# Mutating a minibinder against a peptidoglycan-recognition protein

The target is a peptidoglycan-recognition protein from Obtectomera, possibly a single domain of it.

Target sequence: MATAQIALFLVVVTVSQFRFTVADCDAVSIEKWGGSPLNRSKELSRPVKIAVVQHTVTPECSTDAECEEAVRFIREMQIKNGFDDIAQSFVVGGNGKVYEGAGWKVGAHTFRWNEKSIGISFVGDFREKLPTPQALQAAQKFLECSVGNKNLDEKYHLVGHLQLTATISPGAELQNLIETWPHWLSDVSILN

Starting binder: MKYELSKEQALQFMKDEFTNLFEDDKDDDEYKEMREELEEIYKNSKDSDEAFELMLKAFKEFMK

Predicted starting complex, target first:
């Protein structure tokens, strides 16, 4: 009786701690880095069929502290701009961590595409250089894990932000790289 | 350590925020004028803090 009660209590406490600090596929939860829950409630239809690669066009970050500061800055500015909350679905830091933004809820990252895609945005400006190897690896691992979870469709299409709207995002160097990645789609007209 | 944008980064950040909310090729003088106003703020601001503050105000006025 007492041993089983203690074991159940420890399991419950451990699971609660895990969910507070870690989101799906090892993403850092918005409550952990942001200190408050996401203010977006509309769910994406899963599995999601489109992933949109972006950059933040802000300074890069290399440590956990710097990257949390960067993602908090982006969240704060977007709320000040009149968004309900952080616009991007996930944000990738130069430290090799993925930060949960809107997650698998509908974001505000790409006009007309928000309800049928995720936006995965790299912290930095990638017009003339690439993200760190750790960031690139973390993003690809996150996408593969998300297919395994059935959050992303196994035949999902990967596109750069500039393929969908008039933006410099994700930056020309990063765009050139993702055009060599699995799932990249050149002709976005088929997505309607 | 403080996380700060350059003036040019502030311009591009705010332009991306604008295009994420609105259709870019919309044939509407207000949308063109907003994009031009962001460029004018970039040119005339003393530093990145002033540029970003003024761009934020202009963006909020447009959203009304």
């Amino acid at each position: 009786m007492a041993t089983a009660q203690i074991a159940l209590f420890l399991v419950v406490v451990t699971v609660s701690q895990f969910r507070f600090t870690v989101a799906d596929c090892d993403a850092v939860s918005i409550e952990k880095w942001g200190g408050s829950p996401l203010n977006r409630s509309k769910e994406l239809s899963r599995p999601v069929k489109i992933a949109v690669v972006q950059h933040t066009v802000t300074p890069e970050c290399s440590t956990d502290a710097e990257c949390e500061e960067a993602v908090r800055f982006i969240r704060e500015m977007q709320i000040k701009n009149g968004f309900d909350d952080i616009a991007q679905s996930f944000v990738v830091g130069g430290n090799g961590k993925v930060y949960e933004g809107a997650g698998w809820k509908v974001g505000a990252h790409t006009f007309r595409w928000n309800e049928k895609s995720i936006g995965i945005s790299f912290v930095g400006d990638f017009r003339e250089k690439l993200p760190t190897p750790q960031a690139l690896q973390a993003a690809q691992k996150f996408l593969e894990c998300s297919v395994g979870n059935k959050n992303l469709d196994e035949k999902y299409h990967l596109v750069g932000h500039l393929q969908l709207t008039a933006t410099i995002s994700p930056g020309a160097e990063l765009q050139n790289l993702i055009e060599t990645w699995p799932h990249w789609l050149s002709d976005v007209s088929i997505l309607n | 350590m403080k996380y700060e944008l350059s003036k040019e980064q502030a311009l591009q950040f705010m332009k991306d925020e604008f295009t994420n909310l609105f259709e870019d090729d919309k044939d509407d003088d207000e949308y063109k004028e907003m994009r031009e106003e962001l460029e004018e703020i970039y040119k005339n601001s003393k530093d990145s803090d002033e540029a970003f503050e003024l761009m934020l105000k202009a963006f909020k006025e447009f959203m009304k």

All structures and binding changes here are computed rather than measured, and each mutant is ranked by how a structure prediction model rates its interface.

## E8→Q

Binder residue E8, in helix 1, forms a salt bridge with target R127 and lies near the target's like-charged D125. Its mutation to glutamine is predicted to destabilize the complex greatly, and no reliable binding arrangement emerges. Glutamine keeps the shape but lacks the charge, so attraction to R127 probably outweighs repulsion from D125.

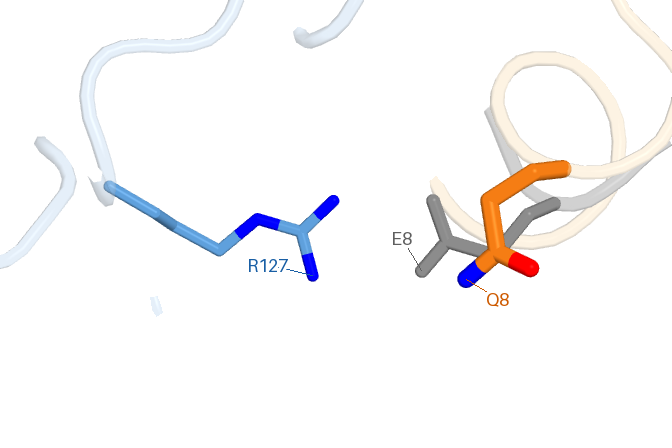
E8→Q beside target R127, with the old side chain in gray, the new one in orange and target residues in blue. Only one of the repeated predictions is pictured each time, with dashes for its possible hydrogen bonds; the discussion ignores those that don't recur across predictions.

## E17→K

The binder's E17, also in helix 1, hydrogen-bonds to target Q78 and N81 and rests against F83. The lysine mutant ranks far lower, and the model cannot place it with confidence. Lysine reverses the charge and cannot accept hydrogen bonds, which likely makes it a poor partner for these target amides.

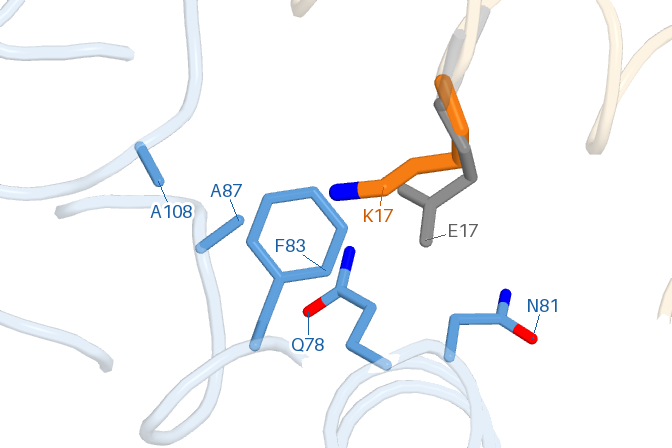
E17→K with target Q78, N81, F83, A87 and A108.

## L5→S

In the binder's N-terminal loop, L5 nestles against target T58, P59 and F73. With serine here, the binder is predicted to bind much worse, and its position becomes uncertain. A small polar side chain presumably leaves this largely nonpolar patch uncovered.

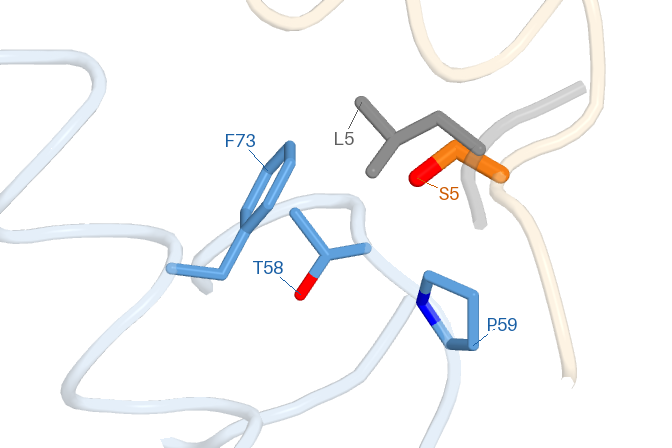
L5→S laid onto the parent's pose, with target T58, P59 and F73.

## L21→S

The binder's L21, in helix 1, leans on target F83. Substituting serine is predicted to be harmful. The new side chain only grazes target F83 and F111, and probably buries too little aromatic surface.

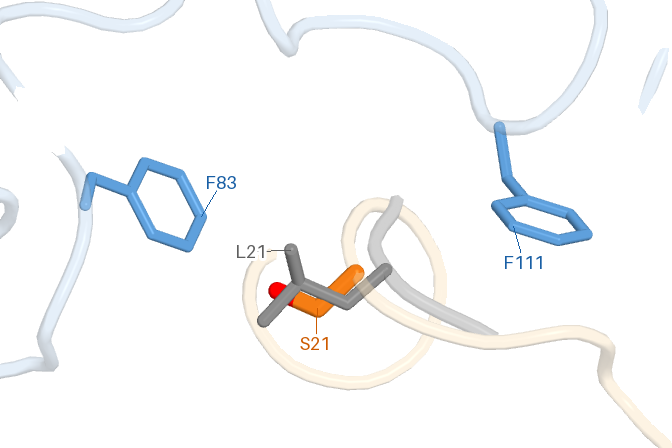
L21→S with target F83 and F111.

## E23→Q

Binder residue E23, in the loop after helix 1, lies against target F111. The glutamine mutant ranks higher and becomes the parent sequence.

Q23 itself only brushes F111, but binder N20 gains a hydrogen bond to that residue's backbone and a contact with target F83, while losing its bond to target H161. Removing a charge beside the aromatic ring may help this region settle.

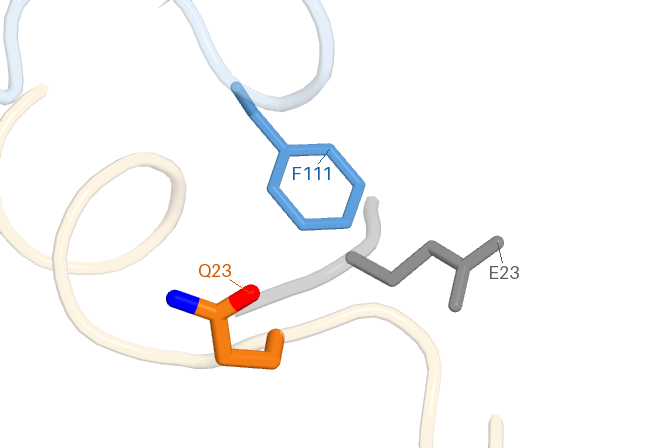
E23→Q near target F111, with the old binder laid onto the new pose.

## Q23→L

The binder's Q23 makes only glancing contact with target F111. Leucine in its place is predicted to be very harmful. It engages the ring no more closely, and binder N20 loses its bond to the F111 backbone. An aromatic neighbor, it seems, does not guarantee a use for a hydrophobic side chain.

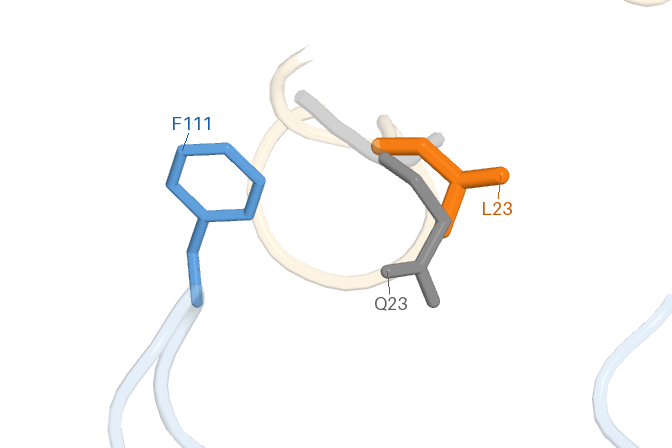
Q23→L beside target F111.

## Y3→S

In the binder's N-terminal loop, Y3 covers target T58, P59, A70 and F73, and hydrogen-bonds to T58 and the P59 backbone. The serine mutant ranks worse. S3 makes no consistent contact, and binder L5 slips away from target F73. Serine retains a hydroxyl but probably lacks the reach and surface that the ring supplies.

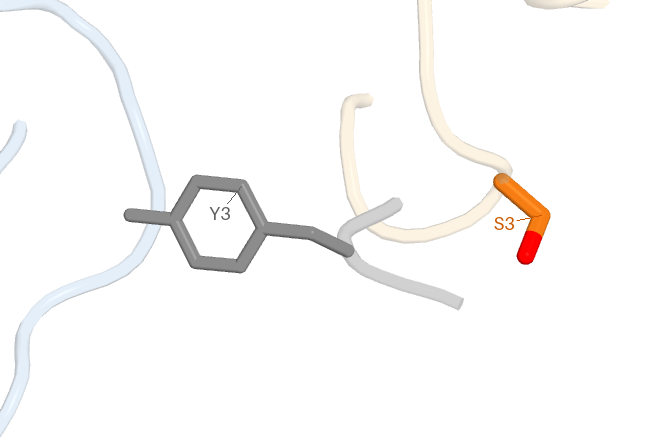
Y3→S with the old binder laid onto the new pose and no target residue close enough to be drawn.

## M63→R

Near the end of helix 3, binder M63 touches target N81 and G82. Arginine is predicted to stabilize the complex, and this mutation joins E23→Q in the parent sequence.

R63 hydrogen-bonds to the backbone of target N81, as suits a long side chain tipped with donors. Elsewhere, binder D25 gains a salt bridge with target R112. Either change could contribute to the gain.

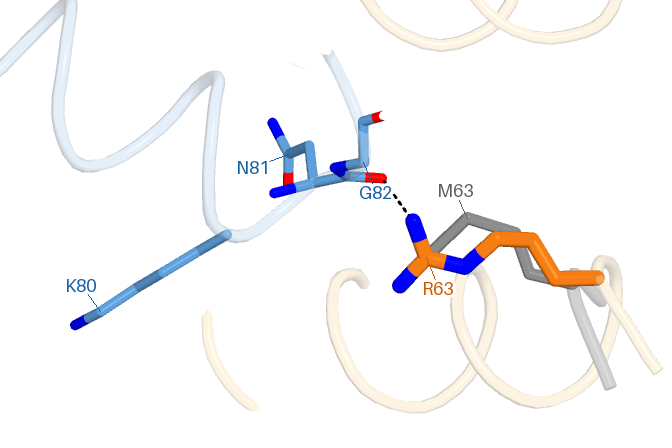
M63→R with target K80, N81 and G82.

## T19→M

Binder T19, in helix 1, only just reaches target F111. With methionine, the design is predicted to bind worse. M19 does settle against the ring, and binder N20 and Q23 gain hydrogen bonds to the target backbone, but the salt bridge from binder D25 to target R112 disappears. That loss may offset the added packing.

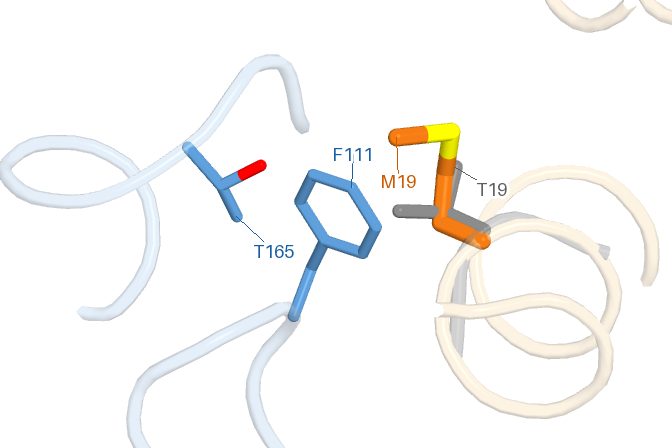
T19→M with target F111 and T165.

## F59→L

From helix 3, binder F59 presses against target N81. Changing it to leucine lowers the ranking. L59 scarcely reaches N81, and binder D25 again parts from target R112. The broad ring likely covers the asparagine better than a shorter, branched chain can.

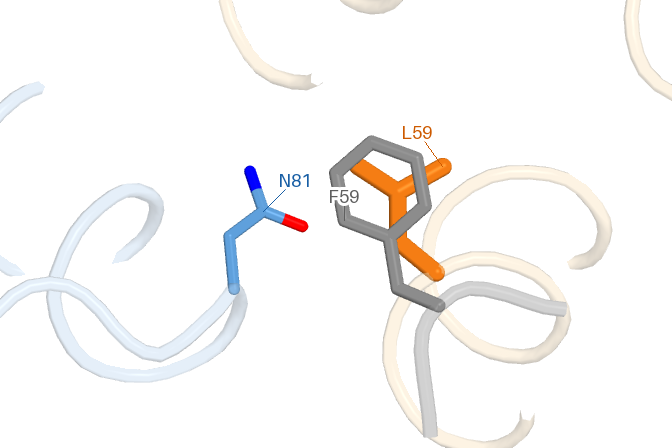
F59→L beside target N81.

## Q23→M

In the current parent sequence, binder Q23 rests against target F111. The methionine mutant ranks lower. M23 keeps the contact, but binder D25 loses its salt bridge to target R112. Since leucine also fared worse, glutamine's polar tip may matter, although no hydrogen bond from Q23 to the target accounts for this.

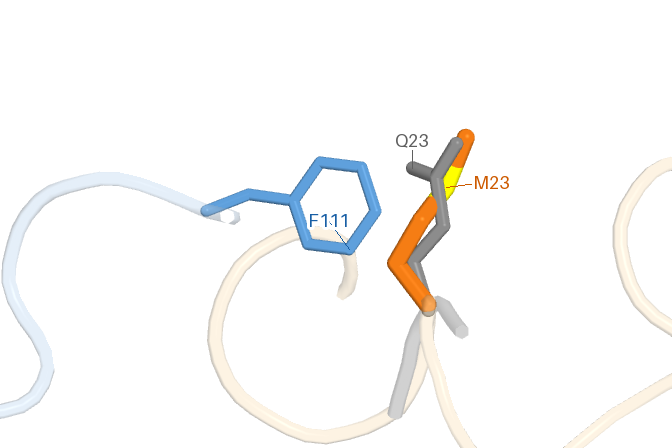
Q23→M beside target F111.

## L21→M

Binder L21 now fits against target N81, G82 and F83. Methionine is predicted to destabilize the complex substantially. M21 retains G82 and F83 but misses N81, and neighboring binder N20 loses its packing against target F83 and A108. Taken with the serine mutant, this suggests that leucine's shape matters as well as its hydrophobicity.

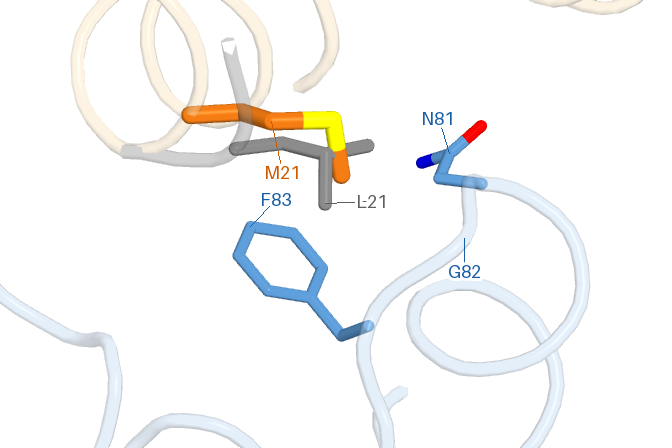
L21→M with target N81, G82 and F83.

## N20→V

The binder's N20, in helix 1, sits against target F83, A108 and H109 and hydrogen-bonds to the backbone of H109 and F111. Valine is predicted to be harmless but no improvement, so the parent sequence stays.

V20 gives up those bonds and lodges against target F83, A108 and F111, while binder D24 takes over the salt bridge to target R112 from D25. Nonpolar packing apparently compensates for the lost hydrogen bonds.

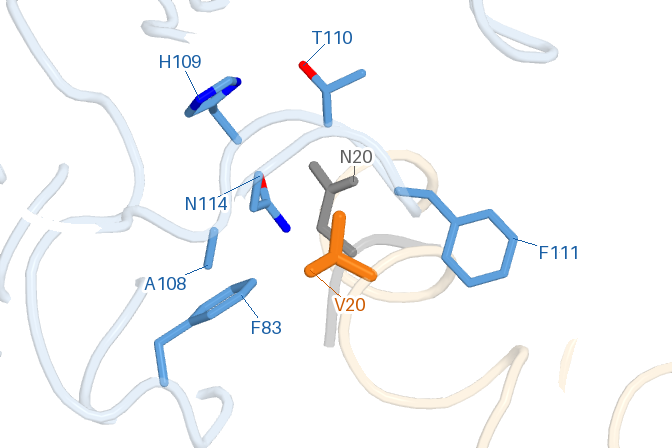
N20→V with target F83, A108, H109, T110, F111 and N114.

## Q23→D

Binder Q23, which lies against target F111, is replaced by aspartate. This mutant ranks far worse. D23 still touches the ring, but binder Q9 loses its contacts with target V57 and D125. Both acidic residues fare worse than glutamine here, perhaps because a negative charge is unfavorable beside F111 and the binder's own D24 and D25.

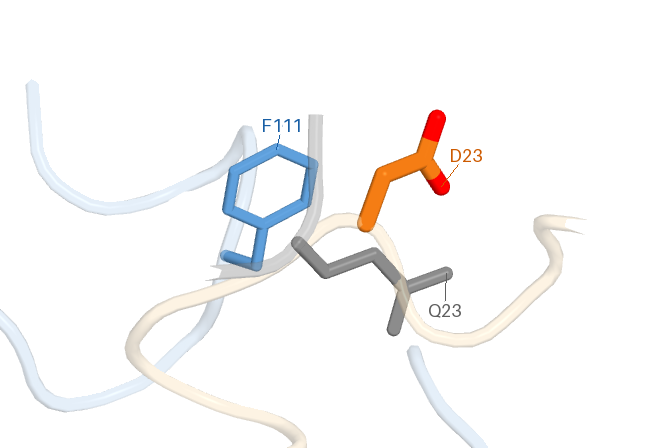
Q23→D beside target F111.

## F13→V

In helix 1, binder F13 contacts target T58 and M77. Valine is predicted to weaken binding. V13 keeps M77 and touches target V57 instead of T58, while the bridge from binder D25 to target R112 is lost. The smaller side chain probably fills this space less completely.

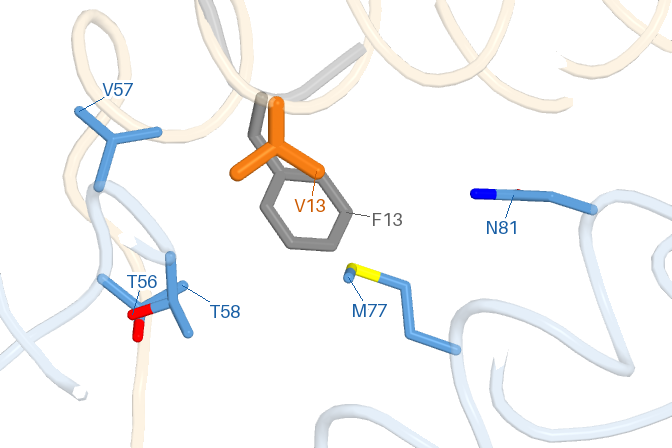
F13→V with target T56, V57, T58, M77 and N81.

## D16→L

Binder D16, in helix 1, hydrogen-bonds to target T167. A large drop in ranking follows its mutation to leucine. L16 only skims target H55, T56, V57, H161, T167 and S169, and binder Q9 and D25 lose their polar links to the target. Leucine is close to aspartate in size but cannot hydrogen-bond, a likely handicap in these mostly polar surroundings.

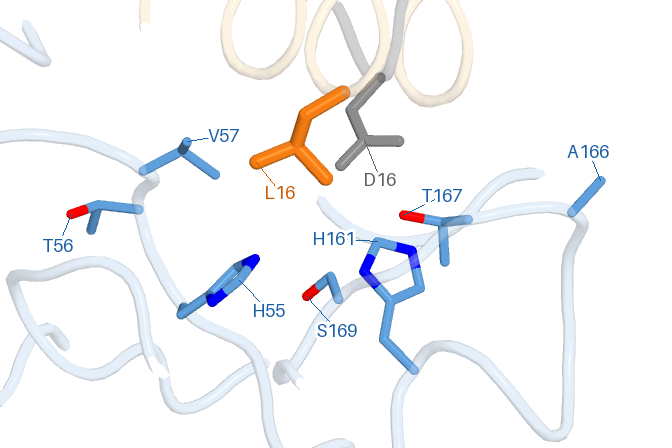
D16→L with target H55, T56, V57, H161, A166, T167 and S169.

## The resulting design

The best design carries E23→Q + M63→R. It is predicted to bind far better than the starting binder, with a confidently modelled interface.

Final sequence: MKYELSKEQALQFMKDEFTNLFQDDKDDDEYKEMREELEEIYKNSKDSDEAFELMLKAFKEFRK

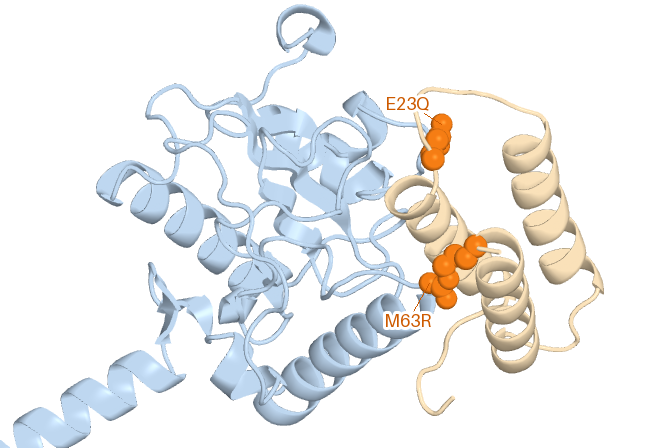
The whole final complex, with the target in pale blue, the binder in pale orange and the side chains that differ from the start as orange spheres.

## What this target wants from a binder

The predictions favor a helix that combines polar anchors with closely fitted hydrophobic side chains. The anchors are acidic: binder E8 for target R127, D16 for target T167, and E17 for target Q78 and N81. Binder Y3, L5 and F13 provide bulk over the target surface formed by T58, P59, F73 and M77, while binder L21 and F59 cover the region from target N81 to F83.

At the edges, the predictions favor glutamine at binder position 23 and arginine at 63, where it reaches the target backbone. Position 20 accepts either asparagine or valine. A salt bridge from the binder's acidic loop to target R112 may also help, as many lower-ranked mutants lose it.

The changes to avoid are removing or reversing the anchors' charges, shrinking the hydrophobic side chains, exchanging L21 for methionine, and placing an acid at position 23. Added hydrophobicity at binder positions 19 and 23 is also predicted to be harmful, despite the nearby ring of target F111.